# Reading a minibinder's interface with a glycolipid-binding domain

The starting design is a helical minibinder of 94 residues that rests one loop and its third helix against a glycolipid-binding domain-containing protein from Alphaproteobacteria. Every structure and outcome here is computed, and none comes from a binding experiment.

Target: MIRRWRRLDEPGLEVCRLRPTSDGVLVTASLVHAGAMPFGLNYRWQLDGDWRTRSLHLDLAADDIGSLSIERAGAAAWRVDGAARPDLDGCAELDLSATPFCNTLAIRRMAGATGELTTAYVAAPGLTVTPSRQRYQALGTDRWCYVDLGVFKGFEAVVEVDGDGLVSRYEGLFEALPD

Starting binder: KKKLSEEEAEILADIFFEALKEVGNDDPDIDYEENKKVMKELFSDPDLDVKDEIGSPKFKKFVKKILKELRKEYGNDLEKIAEAFVEKLKENQQ

Co-folded model of the target and the binder:
Amino acid sequence: MIRRWRRLDEPGLEVCRLRPTSDGVLVTASLVHAGAMPFGLNYRWQLDGDWRTRSLHLDLAADDIGSLSIERAGAAAWRVDGAARPDLDGCAELDLSATPFCNTLAIRRMAGATGELTTAYVAAPGLTVTPSRQRYQALGTDRWCYVDLGVFKGFEAVVEVDGDGLVSRYEGLFEALPD
Amino acid sequence: KKKLSEEEAEILADIFFEALKEVGNDDPDIDYEENKKVMKELFSDPDLDVKDEIGSPKFKKFVKKILKELRKEYGNDLEKIAEAFVEKLKENQQ
């Protein structure tokens, strides 16, 4: 399965591939953001059979070359580059600033109803990880109002998903490209 | 992780003024070049650490929301808007 996204407000493109594995889904992508803070990024996102994150590894191509590895250590506990991060306790999922893919993971957790979660927010290109609370308000079939309650408190946008639950449009930020 | 570099402060100043024009119409009485110099100094505050936020796709829309509210409160008082904007950014870092 392949998805392609473009940024709406600055130049940027992503190619994202999802492959079934024996015990889950492997998501791999290459992306470029070419706006005020330009960078390239490749990620490998390992999910279990319920599309819950097992691990995320990313490689950054920017003025500073870098990488980051994040692994789930419990239902809401995480390791970052091998070290326990108790300040991330309570984060149910990861959120990566560079891609709309992670919105699918949060939306699946809502199980069709308005709800909240805390994510471990991974900022690119800085590669920092901090908790960020979020709400997803159900607006009907395949439409959600994202409300940021953390890092960007007060930010809101409509997120639309396709028949596979992948983001088709993130208002003002991203849209899926036709195959 | 430290205060914004000169280049990063310039990027933030560009974002600030672009958003300010969008939320309040282009004001011909504003000297954007002179005010950009002043804003870069204000954005060099050592307690202002928004390097990671500037890189987010959400950031420009987030800034517009803040500036829309600040323009309602302070009108065309650019100095008060800019100072309140910096304080708002610092609050969201916590």

The binder's E53, S56, K58, F59 and F62 gather around target F152, a loop residue. Binder P57 lies against the target's strands at R7, H33, L173 and F174. Each round mutates the incumbent, meaning the best binder design so far.

## The loop and the start of helix 3

Round 1. Binder S56, in the loop, touches target F152, while D14 in binder helix 1 has no lasting contact. Do D14E and S56L make the binder stickier?

Prediction: No, far less sticky. The variant cannot be placed on the target with confidence. Leucine may be too bulky for the space beside F152, although its effect is not separated from that of D14E.

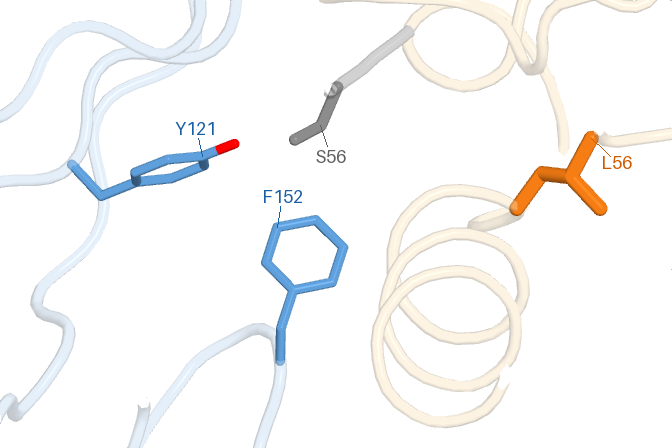
S56L overlaid on the incumbent's pose, with the old side chain gray, the new one orange, and target Y121 and F152 blue. Dashes in these pictures mark polar contacts in a single prediction; the text follows the consensus of the predictions, so the two can differ.

Round 2. Binder I54, in the loop, leans on target M37, and binder K60, in helix 3, forms a salt bridge with target E10. Is the version with I54M and K60Y a better binder?

Prediction: No, the two are on par, so the incumbent stays. Methionine keeps the hydrophobic contact with M37, while tyrosine only grazes target D9. The salt bridge appears dispensable.

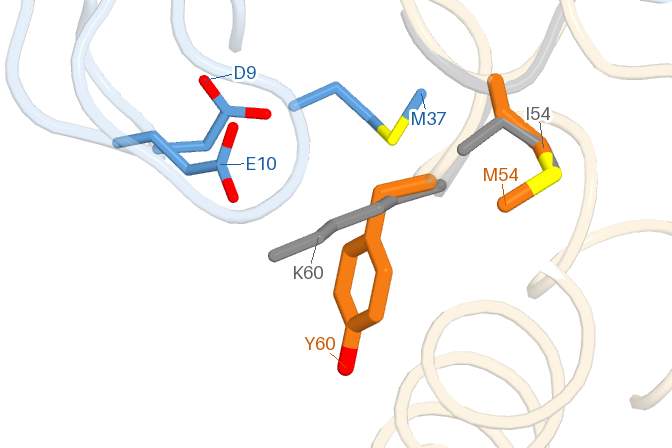
K60Y and I54M with target D9, E10 and M37.

Round 3. Binder D45 is a loop residue without a steady partner, K60 pairs with target E10, and binder N92 in helix 4 brushes target G150, V151 and K153. Do D45N, K60H and N92L weaken the interaction?

Prediction: Yes, they weaken it. Histidine touches E10 without the salt bridge, and leucine skims only V151. Binder I15 and S56 gain contacts with target A36 and Y121, respectively. Since losing the bridge is tolerated in round 2, the contacts do not clearly explain the decline.

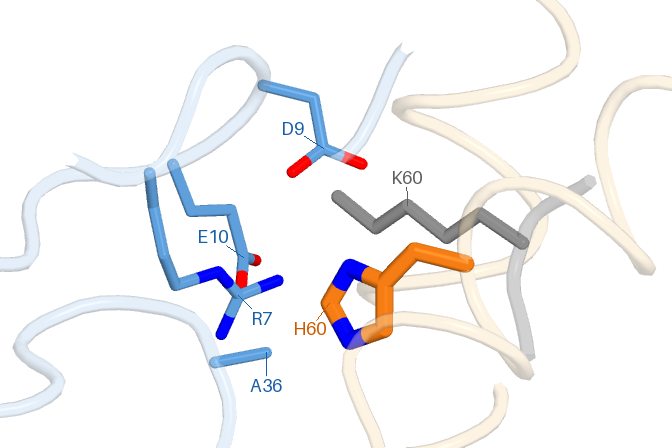
K60H with target R7, D9, E10 and A36.

Round 4. Binder I11 in helix 1 just reaches target A36 and M37, and binder S56 sits against target F152. Do I11L and S56N make the binder stickier?

Prediction: No, much less sticky. Yet leucine settles against A36 and M37, and asparagine keeps F152 while hydrogen bonding to target Y121. These contacts do not account for the loss, though position 56 may have little room for anything larger than serine.

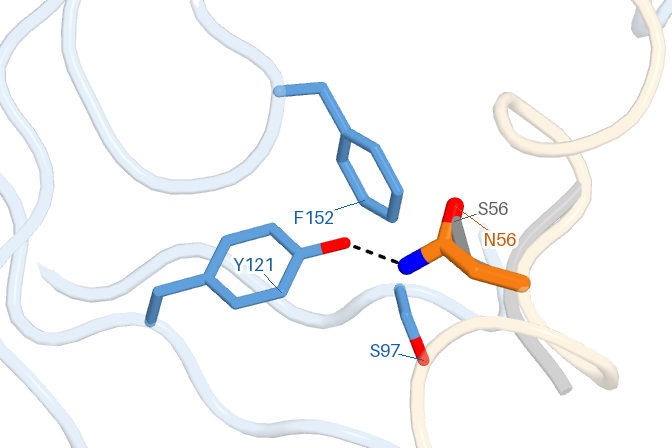
S56N with target S97, Y121 and F152.

Round 5. Binder S56 contacts target F152, and binder N92 lightly meets the same target loop. Does the version with S56L and N92Q bind better than the incumbent?

Prediction: No, it is a far poorer binder, with no reliable docking position. Both variants containing S56L fare this way despite different companion mutations, which points to crowding at position 56.

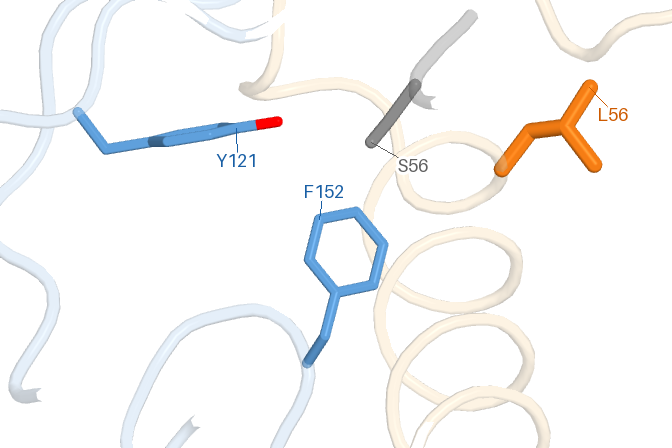
S56L overlaid on the incumbent's pose beside target Y121 and F152.

## The face of helix 3 and its neighbors

Round 6. Binder K58 forms a salt bridge with target D148, hydrogen bonds to target Y146, and lies along target F152, F155 and L173. Binder K61 touches target F155, the E156 backbone and, through a salt bridge, E171. Do K58F and K61N weaken the interaction?

Prediction: Yes, greatly. Phenylalanine nestles among target S97, F152, F155, Y170 and L173, and asparagine retains only F155. Both lysines' polar bonds vanish, and binder P57 loses target R7 and L173. Aromatic packing probably cannot replace the charged tip of K58, though K61N may contribute.

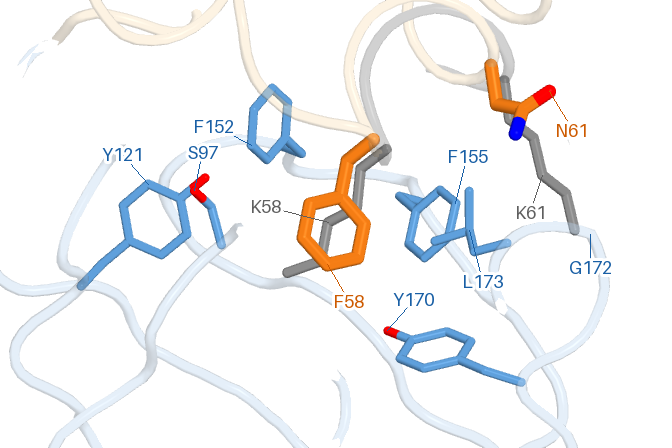
K58F and K61N with target residues including F152, F155, Y170 and L173.

Round 7. In helix 3, binder K61 engages target F155, E156 and E171, while binder K65 rests on target G154. Do K61G and K65A make the binder stickier?

Prediction: Yes, stickier, and this variant becomes the incumbent. Glycine hardly reaches F155, and alanine still covers G154. Binder K58 adds a salt bridge to target D95, binder S56 a hydrogen bond to target Y121, and binder F62 a contact with target K153. The bridge to target E10 and a contact with target A123 lapse. Trimming the lysines may let the helix seat more favorably around K58.

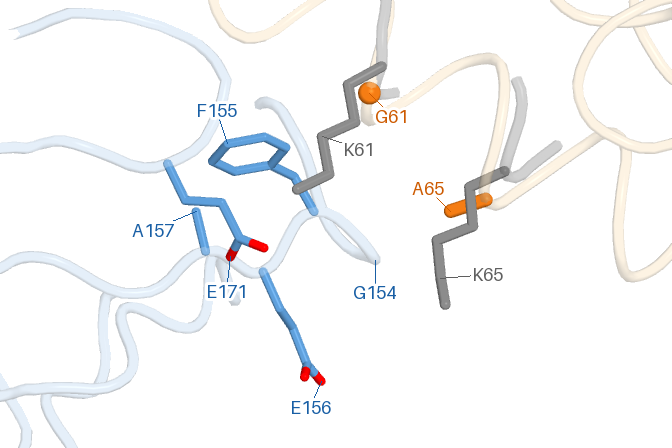
K61G and K65A with target G154, F155, E156, A157 and E171.

Round 8. Binder I54 touches target M37, and binder K58 now bridges target D95 and D148. Is the version with I54K and K58P a better binder?

Prediction: No, it is much poorer, and its placement is uncertain. Proline removes the charge that pairs with both aspartates, while lysine at 54 puts a charge beside a hydrophobic partner. Either could be damaging.

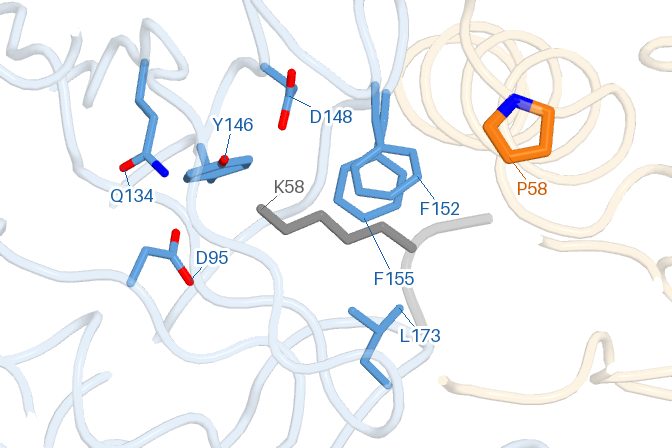
K58P overlaid on the incumbent's pose near target D95, Y146, D148, F152 and F155.

Round 9. Binder P57 lies on target R7, L173 and F174, binder K58 holds the target aspartates, and binder F62 meets target F152 and K153. Do P57K, K58G and F62L weaken the interaction?

Prediction: Yes, severely. No dependable bound arrangement emerges. A rigid ring, a positive charge and an aromatic contact disappear together, so the loss cannot be assigned to any one mutation.

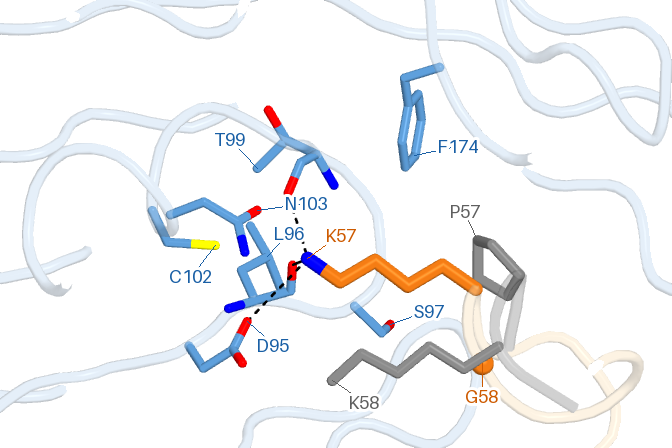
P57K and K58G with target residues including D95, S97 and F174.

Round 10. Binder D52, in the loop, hydrogen bonds to target T128. Binder G61 grazes target F155, and binder F62 covers target F152 and K153. Do D52A, G61Y and F62G make the binder stickier?

Prediction: No, far less sticky, and the complex is too uncertain to yield contacts. Plausible causes include the missing aspartate, renewed bulk at 61, and a flexible glycine replacing the ring beside F152.

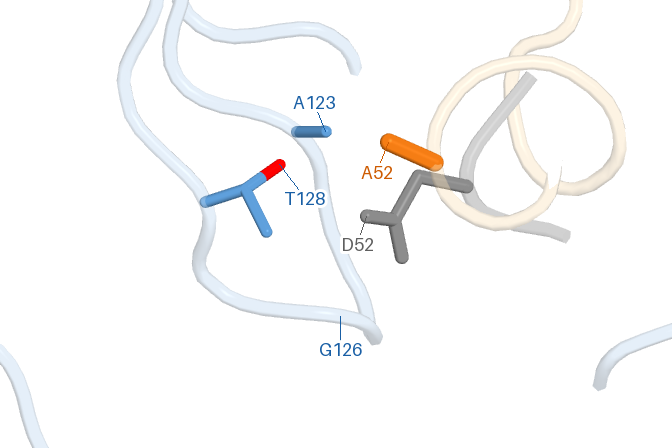
D52A with target A123, G126 and T128.

Round 11. Target M37 is touched faintly by binder E8 in helix 1 and more fully by binder I54. Binder K58 pairs with target D95 and D148. Is the version with E8M, I54E and K58Q the better binder?

Prediction: No, it is far poorer and finds no convincing fit. Glutamine can hydrogen bond but cannot form salt bridges, consistent with a need for positive charge at 58. Charge at 54 or the change in helix 1 could also matter.

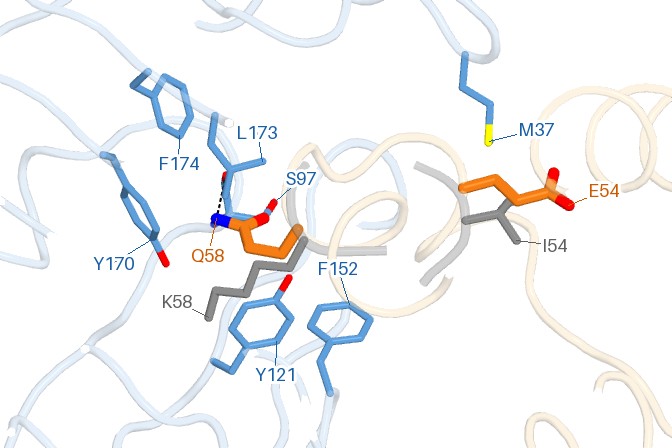
K58Q and I54E with target residues including M37, Y121, F152 and L173.

Round 12. Binder I54 rests on target M37, and binder A65 on target G154. Do I54M and A65K weaken the interaction?

Prediction: No, it is essentially unaffected, and the incumbent is retained. Both new residues keep those partners. Binder K60 regains its bridge to target E10, while binder S56 loses its bond to target Y121. Since lysine returns to 65 at no clear cost, K61G probably explains more of round 7's gain.

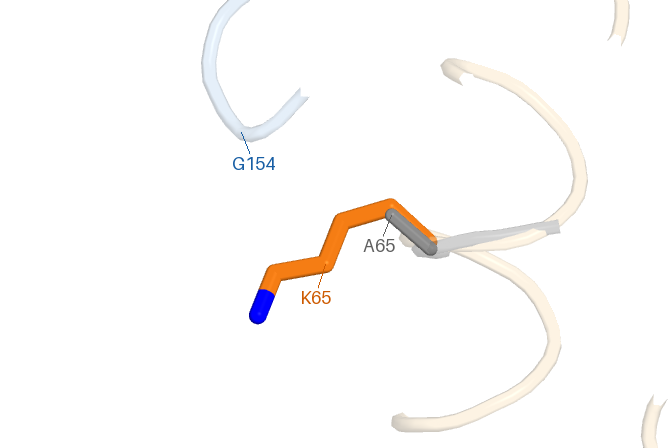
A65K with target G154.

## The loop and the surrounding helices

Round 13. Binder D52 bonds to target T128, and binder P57 sits against target R7, L173 and F174. Do D52L and P57S make the binder stickier?

Prediction: No, much less sticky. Leucine leaves T128 and only skims target V151 and F152, while binder E53 loses V151. Serine keeps F174 and bonds to the backbone of target S97, but gives up R7 and L173. The loop may depend on proline's rigidity, aspartate's tether or both.

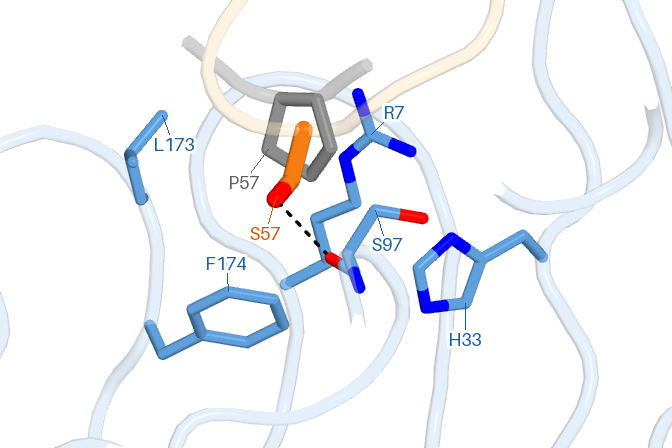
P57S with target R7, H33, S97, L173 and F174.

Round 14. Binder D52 and I54 contact target T128 and M37, respectively, and binder G61 just reaches target F155. Does the version with D52G, I54M and G61K bind better?

Prediction: No, it is a poorer binder. Methionine keeps M37, and lysine recovers target F155 and the E156 backbone. Glycine loses T128, however, and binder S56 and N92 lose hydrogen bonds to target Y121 and V151. With I54M tolerated earlier, D52G and G61K are the likelier causes.

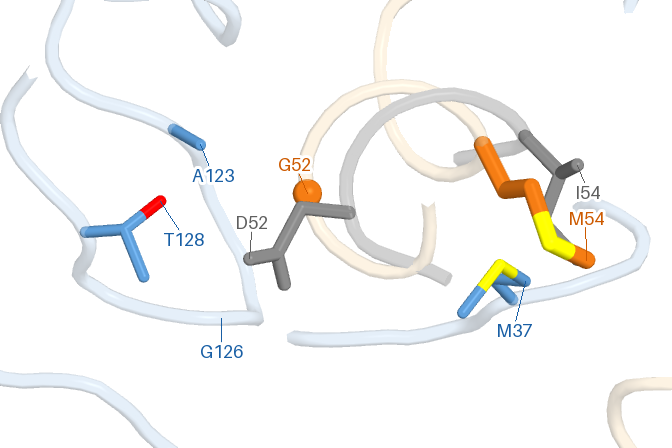
D52G and I54M with target M37, A123, G126 and T128.

Round 15. Binder E53 lies on target V151 and F152, and binder I54 on target M37. Binder S56 touches target F152 and bonds to target Y121. Do E53I, I54M and S56A weaken the interaction?

Prediction: No, the interaction tightens, and all three enter the new incumbent. Each keeps its packing partners, while binder I11 gains target M37 and binder P57 gains target H33. The hydrogen bonds to target Y121 and T128 are gone. Isoleucine likely suits the nonpolar V151 and F152 better than glutamate does, and alanine stays small, but no mutation's share is isolated.

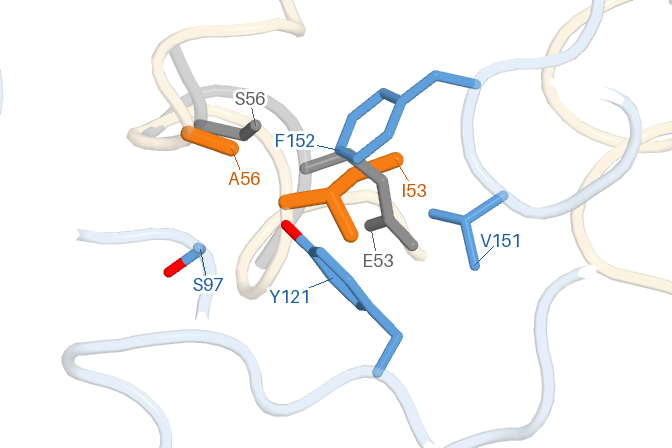
S56A and E53I with target S97, Y121, V151 and F152.

Round 16. Binder D52 touches target T128, and binder P57 fits against target R7, H33, L173 and F174. Binder N92 hydrogen bonds to the backbone of target G150 and V151. Do D52A, P57K and N92L make the binder stickier?

Prediction: No, far less sticky, with no trustworthy bound structure. Lysine may fit poorly in proline's niche beside the positively charged R7, and leucine's side chain cannot make asparagine's hydrogen bonds. Losing D52 may add to the cost.

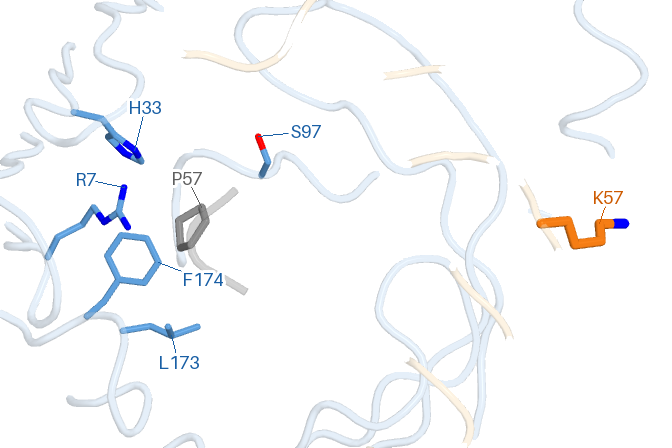
P57K overlaid on the incumbent's pose with target R7, H33, S97, L173 and F174.

Round 17. Binder A56 meets target F152, and binder A65 meets target G154. Is the version with A56D and A65R a better binder?

Prediction: No, it is much poorer and cannot be positioned reliably. Position 65 accepts a long, positive side chain in round 12, so suspicion falls on A56D. Like leucine and asparagine, aspartate may be too large here, and its charge would be costly to bury.

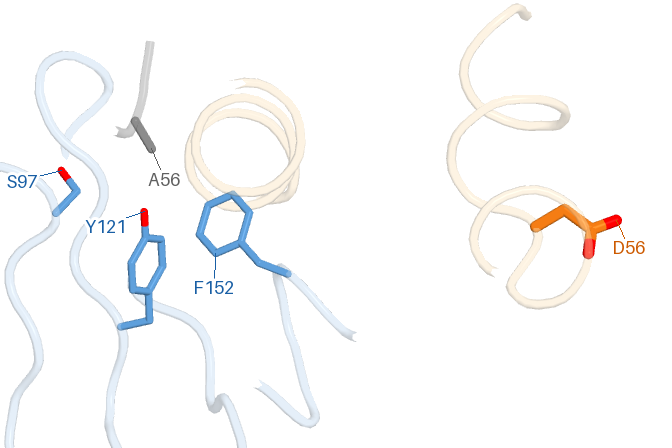
A56D overlaid on the incumbent's pose with target S97, Y121 and F152.

Round 18. Binder V38 in helix 2 and R71 in helix 3 have no persistent target contacts. Do V38Y and R71K weaken the interaction?

Prediction: No, it is essentially unchanged, and neither mutation is kept. The new side chains also stay clear of the target, which probably explains the lack of effect.

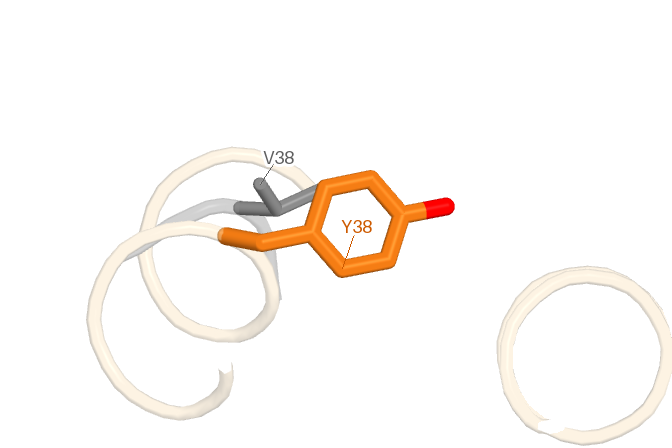
V38Y, with no target residue near enough to draw.

## The interface as a whole

The best design is the incumbent from round 15. It carries E53I, I54M, S56A, K61G and K65A, and is predicted to bind better than the start, with a confidently modelled interface.

Final binder: KKKLSEEEAEILADIFFEALKEVGNDDPDIDYEENKKVMKELFSDPDLDVKDIMGAPKFKGFVKAILKELRKEYGNDLEKIAEAFVEKLKENQQ

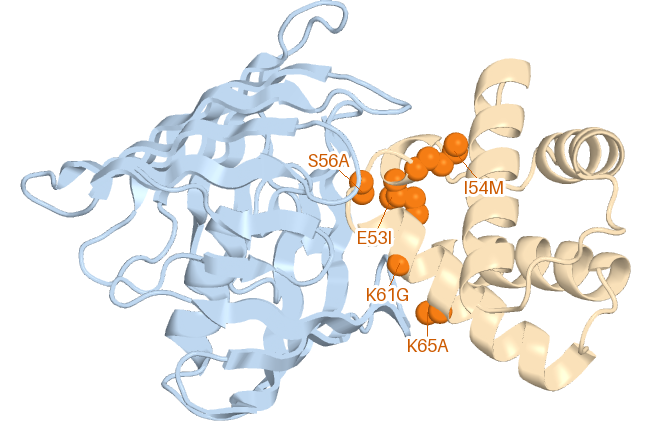
The final complex, with the target pale blue, the binder pale orange, and side chains that differ from the start as orange spheres.

The predictions favor a nonpolar collar around target F152, supplied by binder I53, A56, F59 and F62. They also favor lysine at 58, whose hydrocarbon stem lies among aromatic rings while its tip reaches target D95, Y146 and D148. Proline at 57 fits against the target's strands. Around this center, the favored binder keeps D52 beside target T128, methionine or isoleucine at 54 on target M37, and N92 along the backbone of target G150 and V151. Glycine appears preferable at binder position 61, while 60 and 65 seem more permissive.

Because the mutations come in groups, these preferences remain inferences. The predictions argue against anything larger than serine at 56, a charge at 54, and replacing binder D52, P57, K58 or F62. They favor a well-seated center even at the price of salt bridges along the rim.